Antibody Fv variants against a Prevotella YbjN domain-containing protein

An aspartate in an acidic loop is the most distinctive residue of the modelled site on this YbjN domain-containing protein from Prevotella: a lysine, an arginine and a serine of the antibody all converge on it. All structures and outcomes below come from a structural model, so they are plausible predictions that no measurement has checked.

Target sequence: MTNVDLMKEFLSSQGFKYEQDEDNDIFFKYQMRNFIFMGSDNDETFLRLVMPGVFDVTEDNRAGVLEATNAVSVSMKVVKATIVNDNVWLSAELLIDSTPVFDDIIPRVLDILLAAQQEFYKQIN

Starting Fv: VH: QVQLQQSGTELVMPGASVKMSCKASGYSFTNPIMHWVKQRPGQGLEWIGSIYVANLKISHNEKFKGKATLTVDESSSTAYMQLSSLTSEDSAVYFCSRQDFLTYFIEYWGQGTSVTVSS VL: DIVLTQSPAILSVSPGERVSFSCRASQNVNIYLHWYQQRTNESPRLIIKYAVMLRSGIPSRFSGSGSGTDFTLSINSVESEDIADYYCQQSDSDKATFGGGTKLELK

Modelled complex:
């Protein structure tokens, strides 16, 4: 089974609604936040789960945003807080073995991403 | 793979009404937002309105309120748009398109239905 | 209502040139800005989602950037197959809005 197949099985087993697009990205909500499982990476050796569109970056706030994203990335394992063009995205990127247990991994990763968003907002305010 | 098949070309008289269809296949119809888009010859895309299939909520471009009536038949996975009181300004190609509720972008487009209002 | 203003209306270029398409929103739409290509007598197709995410099967010479109100679609080296109309569309509100379009043509 592919990682996309495993992710769909996990979401279904937990009762989450989700949509898969033609790029094999999987879109779903968790605790009122939008998440993307990046099936379009097409690499079975890792998984990437993303919370897009966290914060708008402008010329005036860029320095503060860079400090906040750095602070999150320093203080939290697994998470990258990065500026993607002019917006902050939070991603969790994991190198995985041949038999990943999504029932264990995915809930923990989702909680880490939510905590990272809270930490980012703390740092930017 | 989601496919949207639209009904055929319409040649109609001024003042008449026309009802066109958009039949979906591939994915469940229960969560999509179905959009309708107008394109006059040589012109850009103009959004008419949408219907969220799950609760039948309709959103309209104000310009088309009263002109376009949007409905769905969930049992046949078919969306409909009726245009009323047709004039030459209504001569255009009309696309249906599908946005899945959780993706927030329009991914699938029908082939278009051409409507010509005779003068 | 949200208004999307695309500029310029027409881009005339030679093959191999880099081109950029501008889309400006009347209010902040965050990342919910998407790009469509429409070739003559065809339906539009989604080429970039969420401002920056290139769709599978779209050549890597296409890219998107921007957030909030100012967005750009770029083609690094234009090819003859890229001749089309390009539209931006926002999904931040329940009223989908398209820009007026930019026509790409060869000199």
């Amino acid at each position: 089974m592919t990682n996309v197949d495993l992710m769909k099985e996990f979401l279904s087993s937990q009762g989450f609604k989700y949509e898969q697009d033609e790029d094999n990205d999987i879109f779903f909500k968790y605790q009122m936040r939008n998440f993307i499982f990046m099936g379009s990476d097409n690499d079975e050796t890792f998984l990437r789960l993303v919370m897009p569109g966290v914060f708008d970056v402008t010329e005036d706030n860029r320095a503060g945003v860079l400090e906040a994203t750095n602070a999150v990335s320093v203080s939290m394992k697994v998470v990258k807080a990065t500026i993607v063009n002019d917006n902050v995205w939070l991603s969790a990127e994991l190198l995985i073995d041949s038999t990943p247990v999504f029932d264990d991994i995915i809930p923990r990763v989702l909680d880490i991403l939510l905590a990272a968003q809270q930490e980012f907002y703390k740092q930017i305010n | 793979q989601v496919q949207l098949q639209q009904s055929g070309t319409e040649l109609v008289m001024p003042g008449a009404s026309v009802k066109m269809s958009c039949k979906a296949s591939g994915y469940s119809f229960t969560n999509p937002i179905m959009h309708w888009v107008k394109q006059r010859p040589g012109q850009g895309l103009e959004w008419i309105g949408s219907i969220y299939v799950a609760n039948l909520k309709i959103s309209h471009n104000e310009k088309f309120k009263g002109k376009a009536t949007l409905t769905v038949d969930e049992s046949s996975s078919t969306a409909y748009m009726q245009l009323s009181s047709l004039t030459s300004e209504d001569s255009a190609v009309y696309f249906c398109s599908r946005q899945d509720f959780l993706t927030y972008f329009i991914e699938y487009w029908g082939q278009g239905t051409s409507v010509t209002v005779s003068s | 209502d949200i208004v999307l203003t695309q500029s310029p209306a027409i881009l005339s270029v030679s093959p191999g040139e880099r081109v950029s398409f501008s889309c400006r929103a009347s209010q902040n739409v965050n990342i919910y800005l998407h790009w469509y290509q429409q070739r003559t007598n065809e339906s539009p197709r989604l080429i970039i989602k969420y401002a920056v995410m290139l769709r599978s099967g779209i050549p890597s010479r296409f890219s998107g950037s921007g957030s909030g109100t100012d967005f750009t679609l770029s083609i690094n080296s234009v090819e003859s197959e890229d001749i089309a109309d390009y539209y931006c569309q926002q999904s931040d509100s329940d009223k989908a809005t398209f820009g007026g379009g930019t026509k790409l043509e060869l000199k």

Numbering is sequential along each chain, and antibody residues are labelled VH or VL. The aspartate is target D23, which forms an acidic stretch with E19, D21, E22 and D25. Nearby, target F27, I36, M38 and W89 offer a nonpolar surface. Each candidate is ranked against the parent sequence, meaning the best design at that point.

(1) VH F105R/VL K49S/VL R55H underperforms the starting Fv in silico by a wide margin. In the parent, VH F105 in CDR-H3 lies against target D21 and F27. VL K49 in the framework forms salt bridges with target D21, D23 and D25, and VL R55 in CDR-L2 also pairs with D23. The candidate cannot be placed reliably on the target. Losing an aromatic contact and the charges facing these aspartates could explain this, although no single swap can be blamed. The parent is kept.

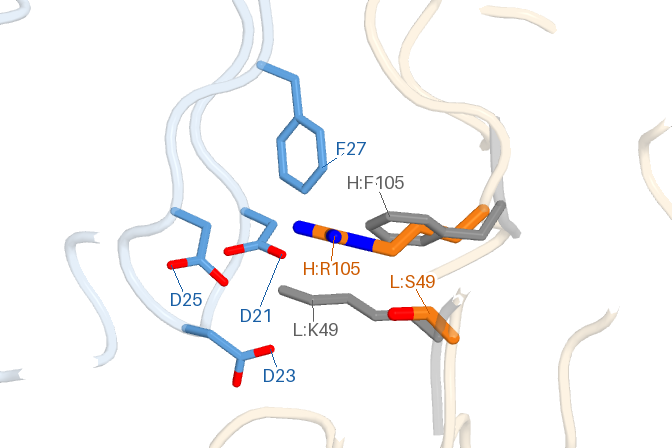
VH F105R and VL K49S are laid onto the parent's pose near target D21, D23, D25 and F27, with old side chains gray, new ones orange and target residues blue. In every panel, a dashed line is a polar contact in that particular model; the discussion ignores those that don't recur across predictions.

(2) VH N31M/VH Y104N/VL Y32Q is a better predicted binder and becomes the parent sequence. VH Y104 in CDR-H3 hydrogen bonds to target K29, and VL Y32 in CDR-L1 to target N34, whereas the smaller amides that replace them make no lasting target contact. In CDR-H1, VH N31 only grazes target E19, and the methionine grazes K17 as well. Elsewhere, VL M53 gains a contact with target I36. Removing bulky rings may let the nonpolar surfaces settle together, but this comparison cannot divide the credit among the swaps.

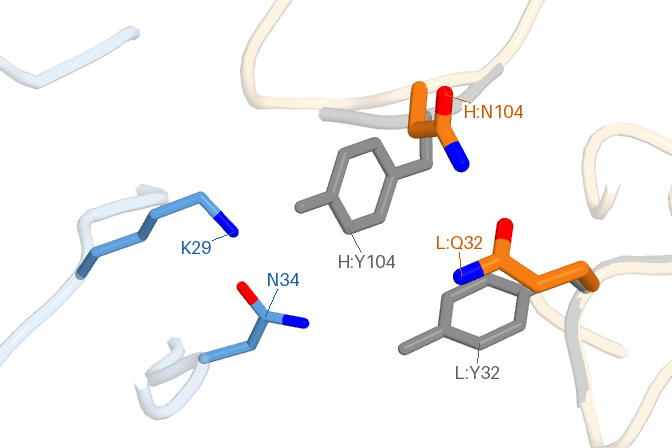
VH Y104N and VL Y32Q are shown with target K29 and N34.

(3) VH L102S/VH E107L/VH Y108K is expected to reduce affinity sharply. All three positions are in CDR-H3. VH L102 nestles against target K17, Y18, E19 and K29, VH E107 hydrogen bonds to the backbone of target E22, and VH Y108 both touches and hydrogen bonds to E22. No dependable binding mode emerges after the swaps. They make the loop more positive, which might seem to suit an acidic site, but that apparently cannot replace the original packing and hydrogen bonds.

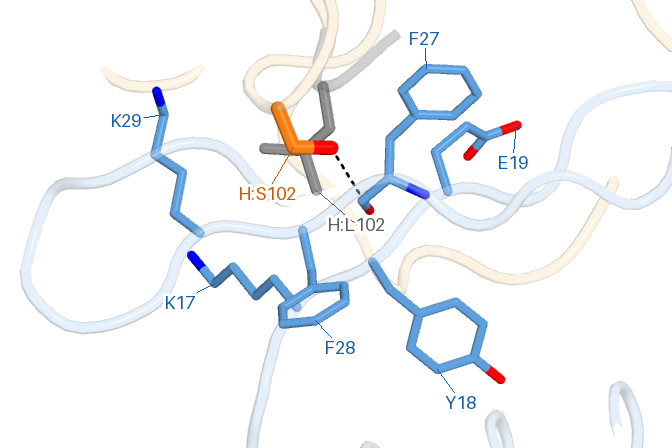
VH L102S is shown with target K17, Y18, E19, F27, F28 and K29.

(4) VH D100T/VH F101P/VL Y50R is a far poorer predicted binder. In the parent's CDR-H3, VH D100 sits near the like-charged target E19, and the backbone of VH F101 hydrogen bonds to that glutamate. VL Y50 in CDR-L2 covers target F27 and I36. The candidate's placement is uncertain. Proline has no backbone NH and restricts loop shape, while arginine brings a charge to a nonpolar patch, but any of the three swaps could contribute.

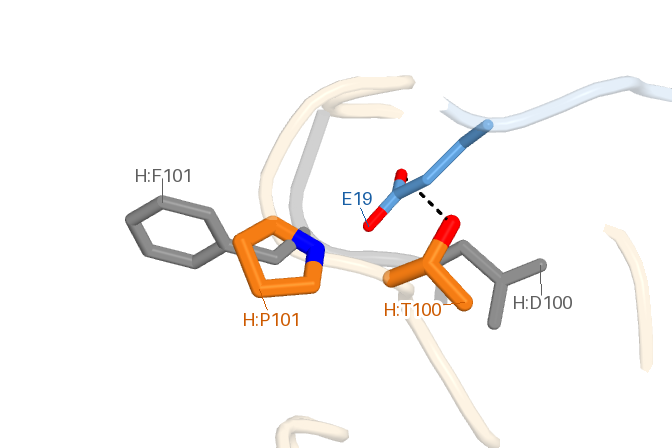
VH D100T and VH F101P appear beside target E19.

(5) VL S56W alone is predicted to be very harmful. This CDR-L2 serine hydrogen bonds to target D23 through both its backbone and its side chain, and with tryptophan the model finds no convincing complex. The large indole lacks the hydroxyl and probably fits poorly so close to the acidic loop.

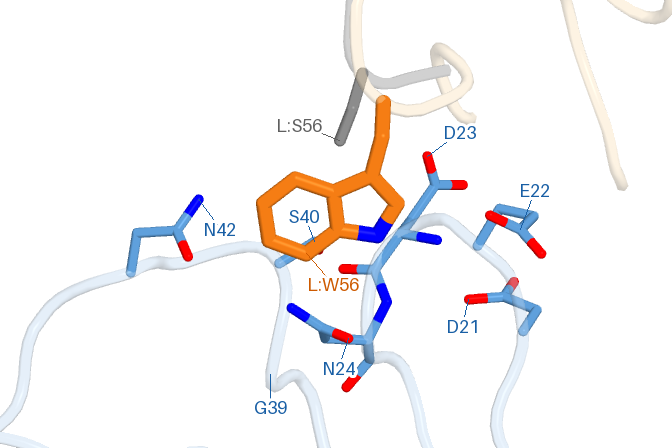
VL S56W is laid onto the parent's pose among target D21, E22, D23, N24, G39, S40 and N42.

(6) VH T30K underperforms the parent sequence in silico. Neither threonine nor lysine at this CDR-H1 position holds a steady contact with the target, so the contacts do not explain the loss. Extra positive charge is evidently no assured benefit, even against an acidic site.

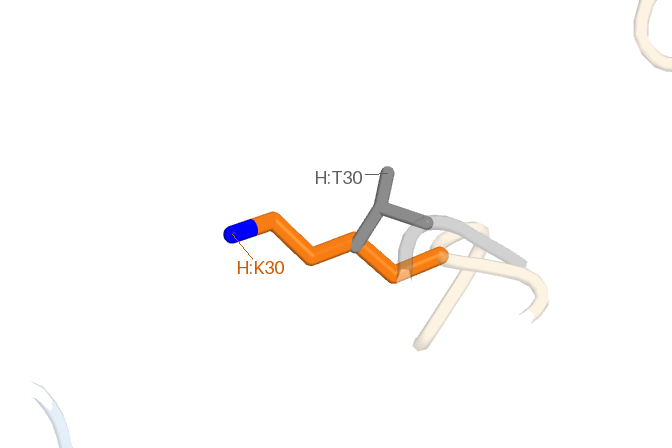
VH T30K is shown with no target residue near enough to be drawn.

(7) A large drop in affinity is expected for VH D100N. The parent's aspartate lies close to target E19, so a neutral residue of similar shape might seem to relieve repulsion. Instead, the candidate has no well-defined position on the target. The interface contacts do not account for this; one possibility is that the aspartate helps maintain the shape of CDR-H3.

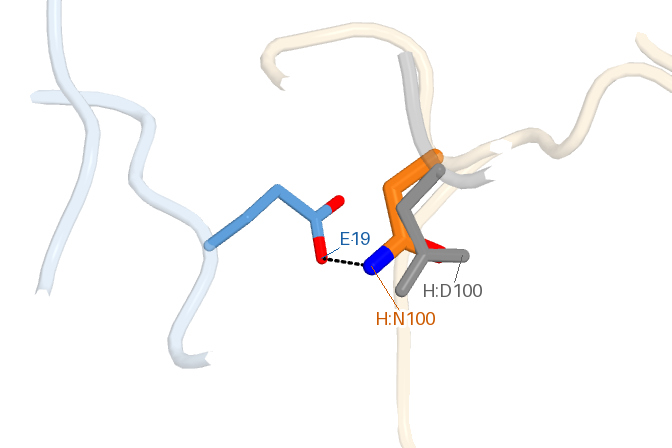
VH D100N appears next to target E19.

(8) VL R55N gives a much poorer predicted binder. The arginine rests against target D23 and forms a salt bridge with it, whereas the asparagine variant yields no trustworthy pose. Asparagine is shorter and uncharged, which suggests that this position needs the reach and positive charge to pair with the aspartate.

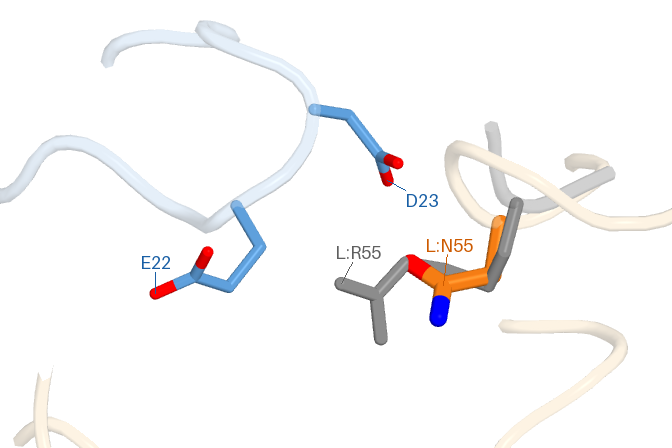
VL R55N is overlaid on the parent's pose beside target E22 and D23.

(9) VL Y50T is predicted to be strongly harmful. The tyrosine ring lies on target F27 and I36, both in strands, and its replacement leaves the complex unresolved. Threonine is probably too small to cover this nonpolar patch. Because this swap adds no charge, the result points to the value of the tyrosine itself.

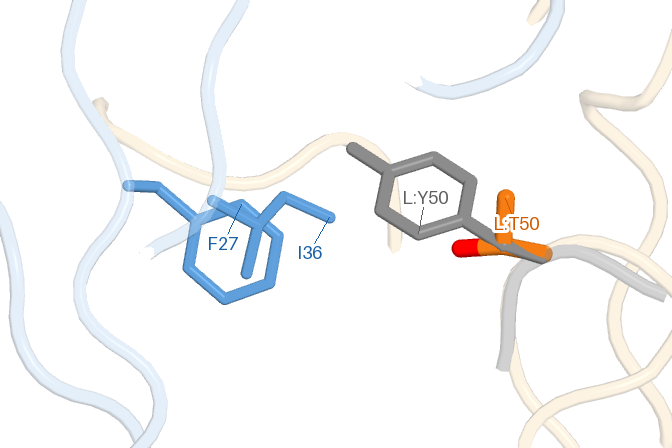
VL Y50T is laid onto the parent's pose with target F27 and I36.

(10) VH Y108D greatly underperforms in silico. In the parent, the tyrosine leans on target E22 and hydrogen bonds to it, but the model cannot settle the aspartate variant on the target. The swap removes a broad contact surface and would set a negative charge beside a glutamate, and either effect could be costly.

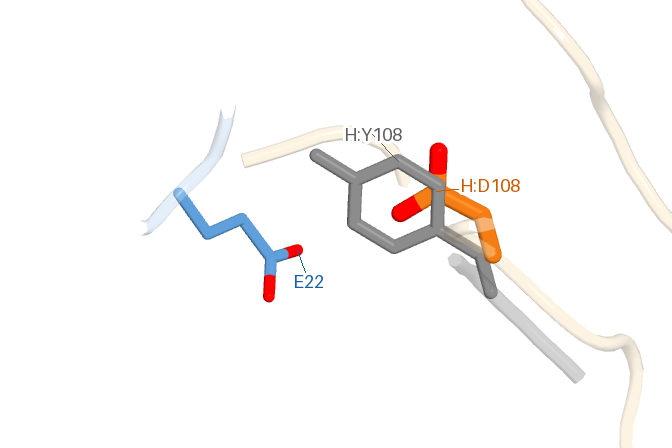
VH Y108D is shown with target E22.

(11) VH Y27T/VH D100S/VL R55G is expected to reduce affinity severely. VH Y27 in CDR-H1 has no persistent target contact, VH D100 neighbours target E19, and VL R55 pairs with target D23. No reliable arrangement is found for the candidate. Glycine cannot supply the salt bridge, and the outcome agrees with the single swaps in candidates 7 and 8, leaving the effect of VH Y27T unknown.

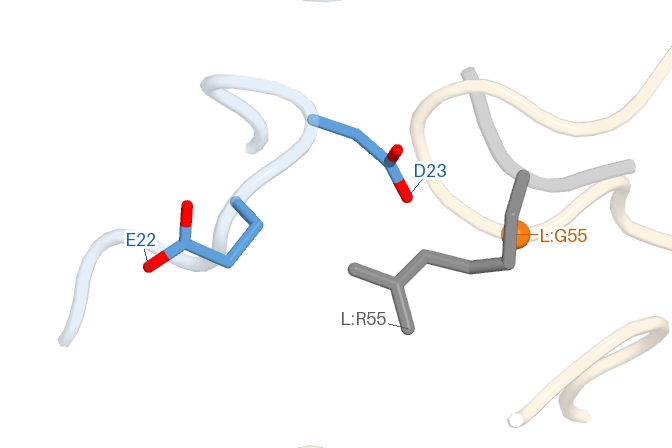
VL R55G is superimposed on the parent's pose near target E22 and D23.

(12) VL Y50V/VL V52H/VL S56Q is a far poorer predicted binder than the parent sequence. Within CDR-L2, VL Y50 contacts target F27 and I36, VL V52 meets target N85 and W89, and VL S56 hydrogen bonds to target D23. The new contacts cannot be read because the pose is too uncertain. Loss of the ring and enlargement of the serine echo candidates 9 and 5, so the histidine need not be at fault.

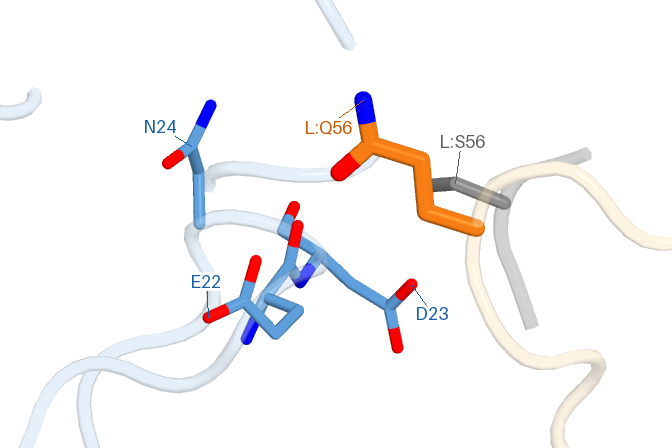
VL S56Q is laid onto the parent's pose by target E22, D23 and N24.

(13) VH M31N outperforms the parent in silico and is carried forward as the new parent sequence. It restores the starting residue in CDR-H1. The methionine only brushes target K17 and E19, and the asparagine keeps no steady contact, so the interface offers little explanation. The result does suggest that candidate 2 owes its gain to one or both of its tyrosine swaps.

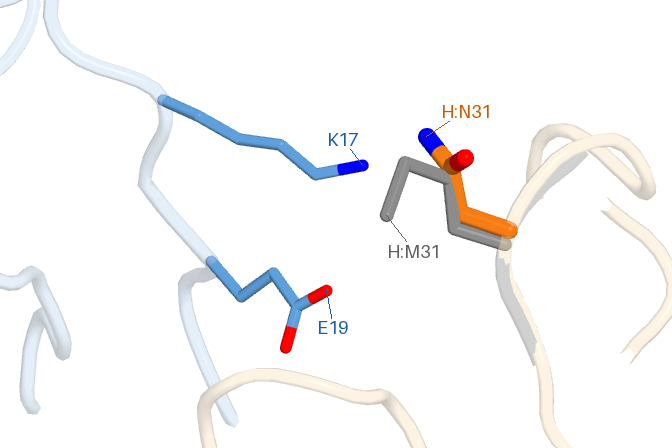
VH M31N appears with target K17 and E19.

(14) VH E107D/VH Y108D/VL N30E is predicted to be highly harmful. Despite its like charge, VH E107 fits against target D21 and E22 and hydrogen bonds to the E22 backbone, while VH Y108 also touches target E22. VL N30 in CDR-L1 contacts target G53 and hydrogen bonds to D56. The candidate lacks a credible pose. New carboxylates facing target E22 and D56 would plausibly be repelled, though VH Y108D is already damaging alone in candidate 10 and might suffice here.

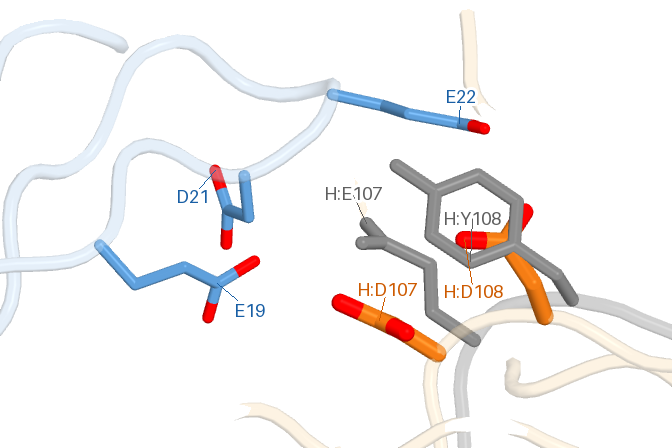
VH E107D and VH Y108D are shown with target E19, D21 and E22.

(15) Much lower affinity is expected for VH Y108P/VL I31K/VL K49H. The swaps remove the ring beside target E22, the CDR-L1 isoleucine that sits on target P52, G53 and N87, and the lysine that bridges to target D21, D23 and D25. The model does not position this candidate with any assurance. Histidine is shorter than lysine and mostly neutral, making it a doubtful partner for clustered aspartates, but its effect cannot be separated from the others.

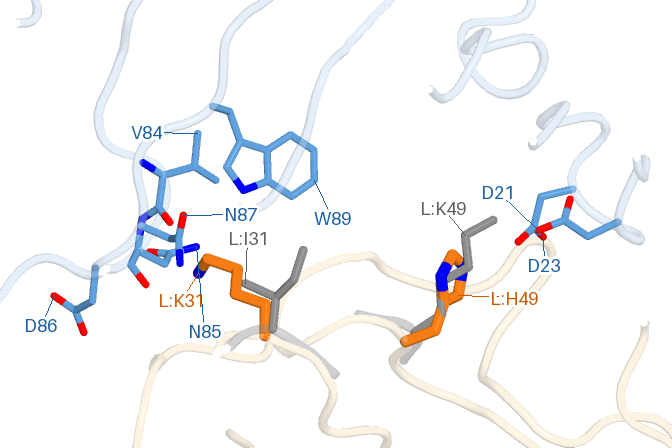
VL K49H and VL I31K are laid onto the parent's pose with target D21, D23, V84, N85, D86, N87 and W89.

(16) VH N104Y underperforms heavily in silico. The restored tyrosine regains its hydrogen bond to target K29, where the asparagine has no stable contact, but VL M53 loses its contact with target I36. This mirrors candidate 2 and isolates the benefit of asparagine, at least alongside VL Q32. The tyrosine may hold the Fv in a way that costs more in nonpolar packing than its hydrogen bond returns.

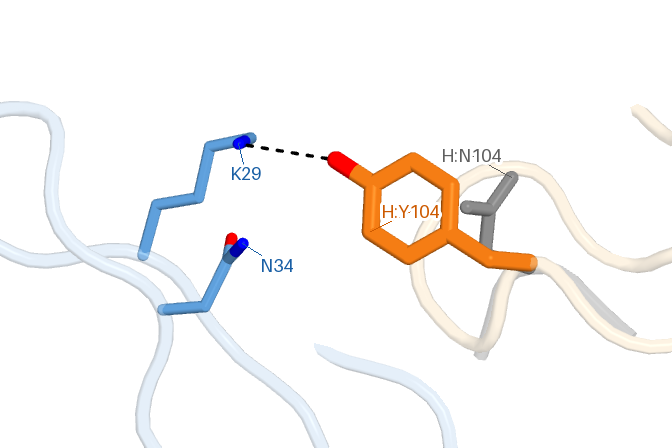
VH N104Y is shown with target K29 and N34.

(17) VH T103V is a much poorer predicted binder, and the parent sequence stands. This CDR-H3 threonine touches target F27 and makes a backbone hydrogen bond to target E19. Valine has nearly the same shape and could in principle keep both, yet no secure pose results. The contacts leave this unexplained, although the hydroxyl may help organize the loop.

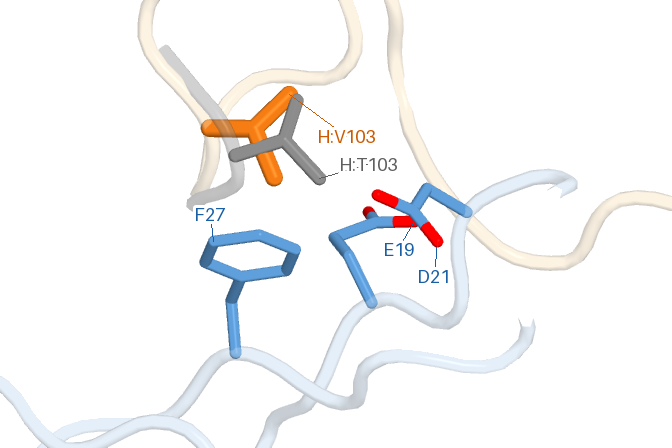
VH T103V appears with target E19, D21 and F27.

Candidate 13 is the best of the series. It differs from the starting Fv by VH Y104N/VL Y32Q and far outperforms it in silico, with an interface predicted at moderate confidence.

Final Fv: VH: QVQLQQSGTELVMPGASVKMSCKASGYSFTNPIMHWVKQRPGQGLEWIGSIYVANLKISHNEKFKGKATLTVDESSSTAYMQLSSLTSEDSAVYFCSRQDFLTNFIEYWGQGTSVTVSS VL: DIVLTQSPAILSVSPGERVSFSCRASQNVNIQLHWYQQRTNESPRLIIKYAVMLRSGIPSRFSGSGSGTDFTLSINSVESEDIADYYCQQSDSDKATFGGGTKLELK

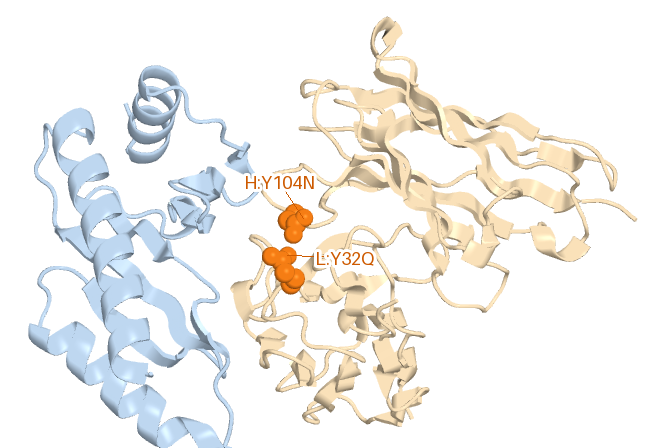
The final complex shows the target in pale blue and the Fv in pale orange, with the side chains changed by VH Y104N/VL Y32Q as orange spheres.

Against this target, the predictions favor well-placed partners for the acidic stretch. Target D23 is best met by a long, positive side chain at VL R55 and a small hydrogen-bonding one at VL S56, and target E22 by the aromatic VH Y108. VL K49 supplies further salt bridges, though it is only ever swapped in combination. On the nonpolar surface, the predictions favor a ring at VL Y50 against target F27. VH L102, VH F105, VL I31, VL V52 and VL M53 add hydrophobic side chains to the modelled interface, but their individual worth is untested.

In CDR-H3, the model prefers aspartate at VH 100, threonine at VH 103 and asparagine over tyrosine at VH 104, none of which is obvious from their direct contacts. Glutamine at VL 32 belongs to the best design without separate evidence of benefit. The predictions argue against shrinking VL Y50, neutralizing VL R55, enlarging VL S56 or placing an acid at VH 108, and against assuming that an extra hydrogen bond or a more positive Fv makes a better design.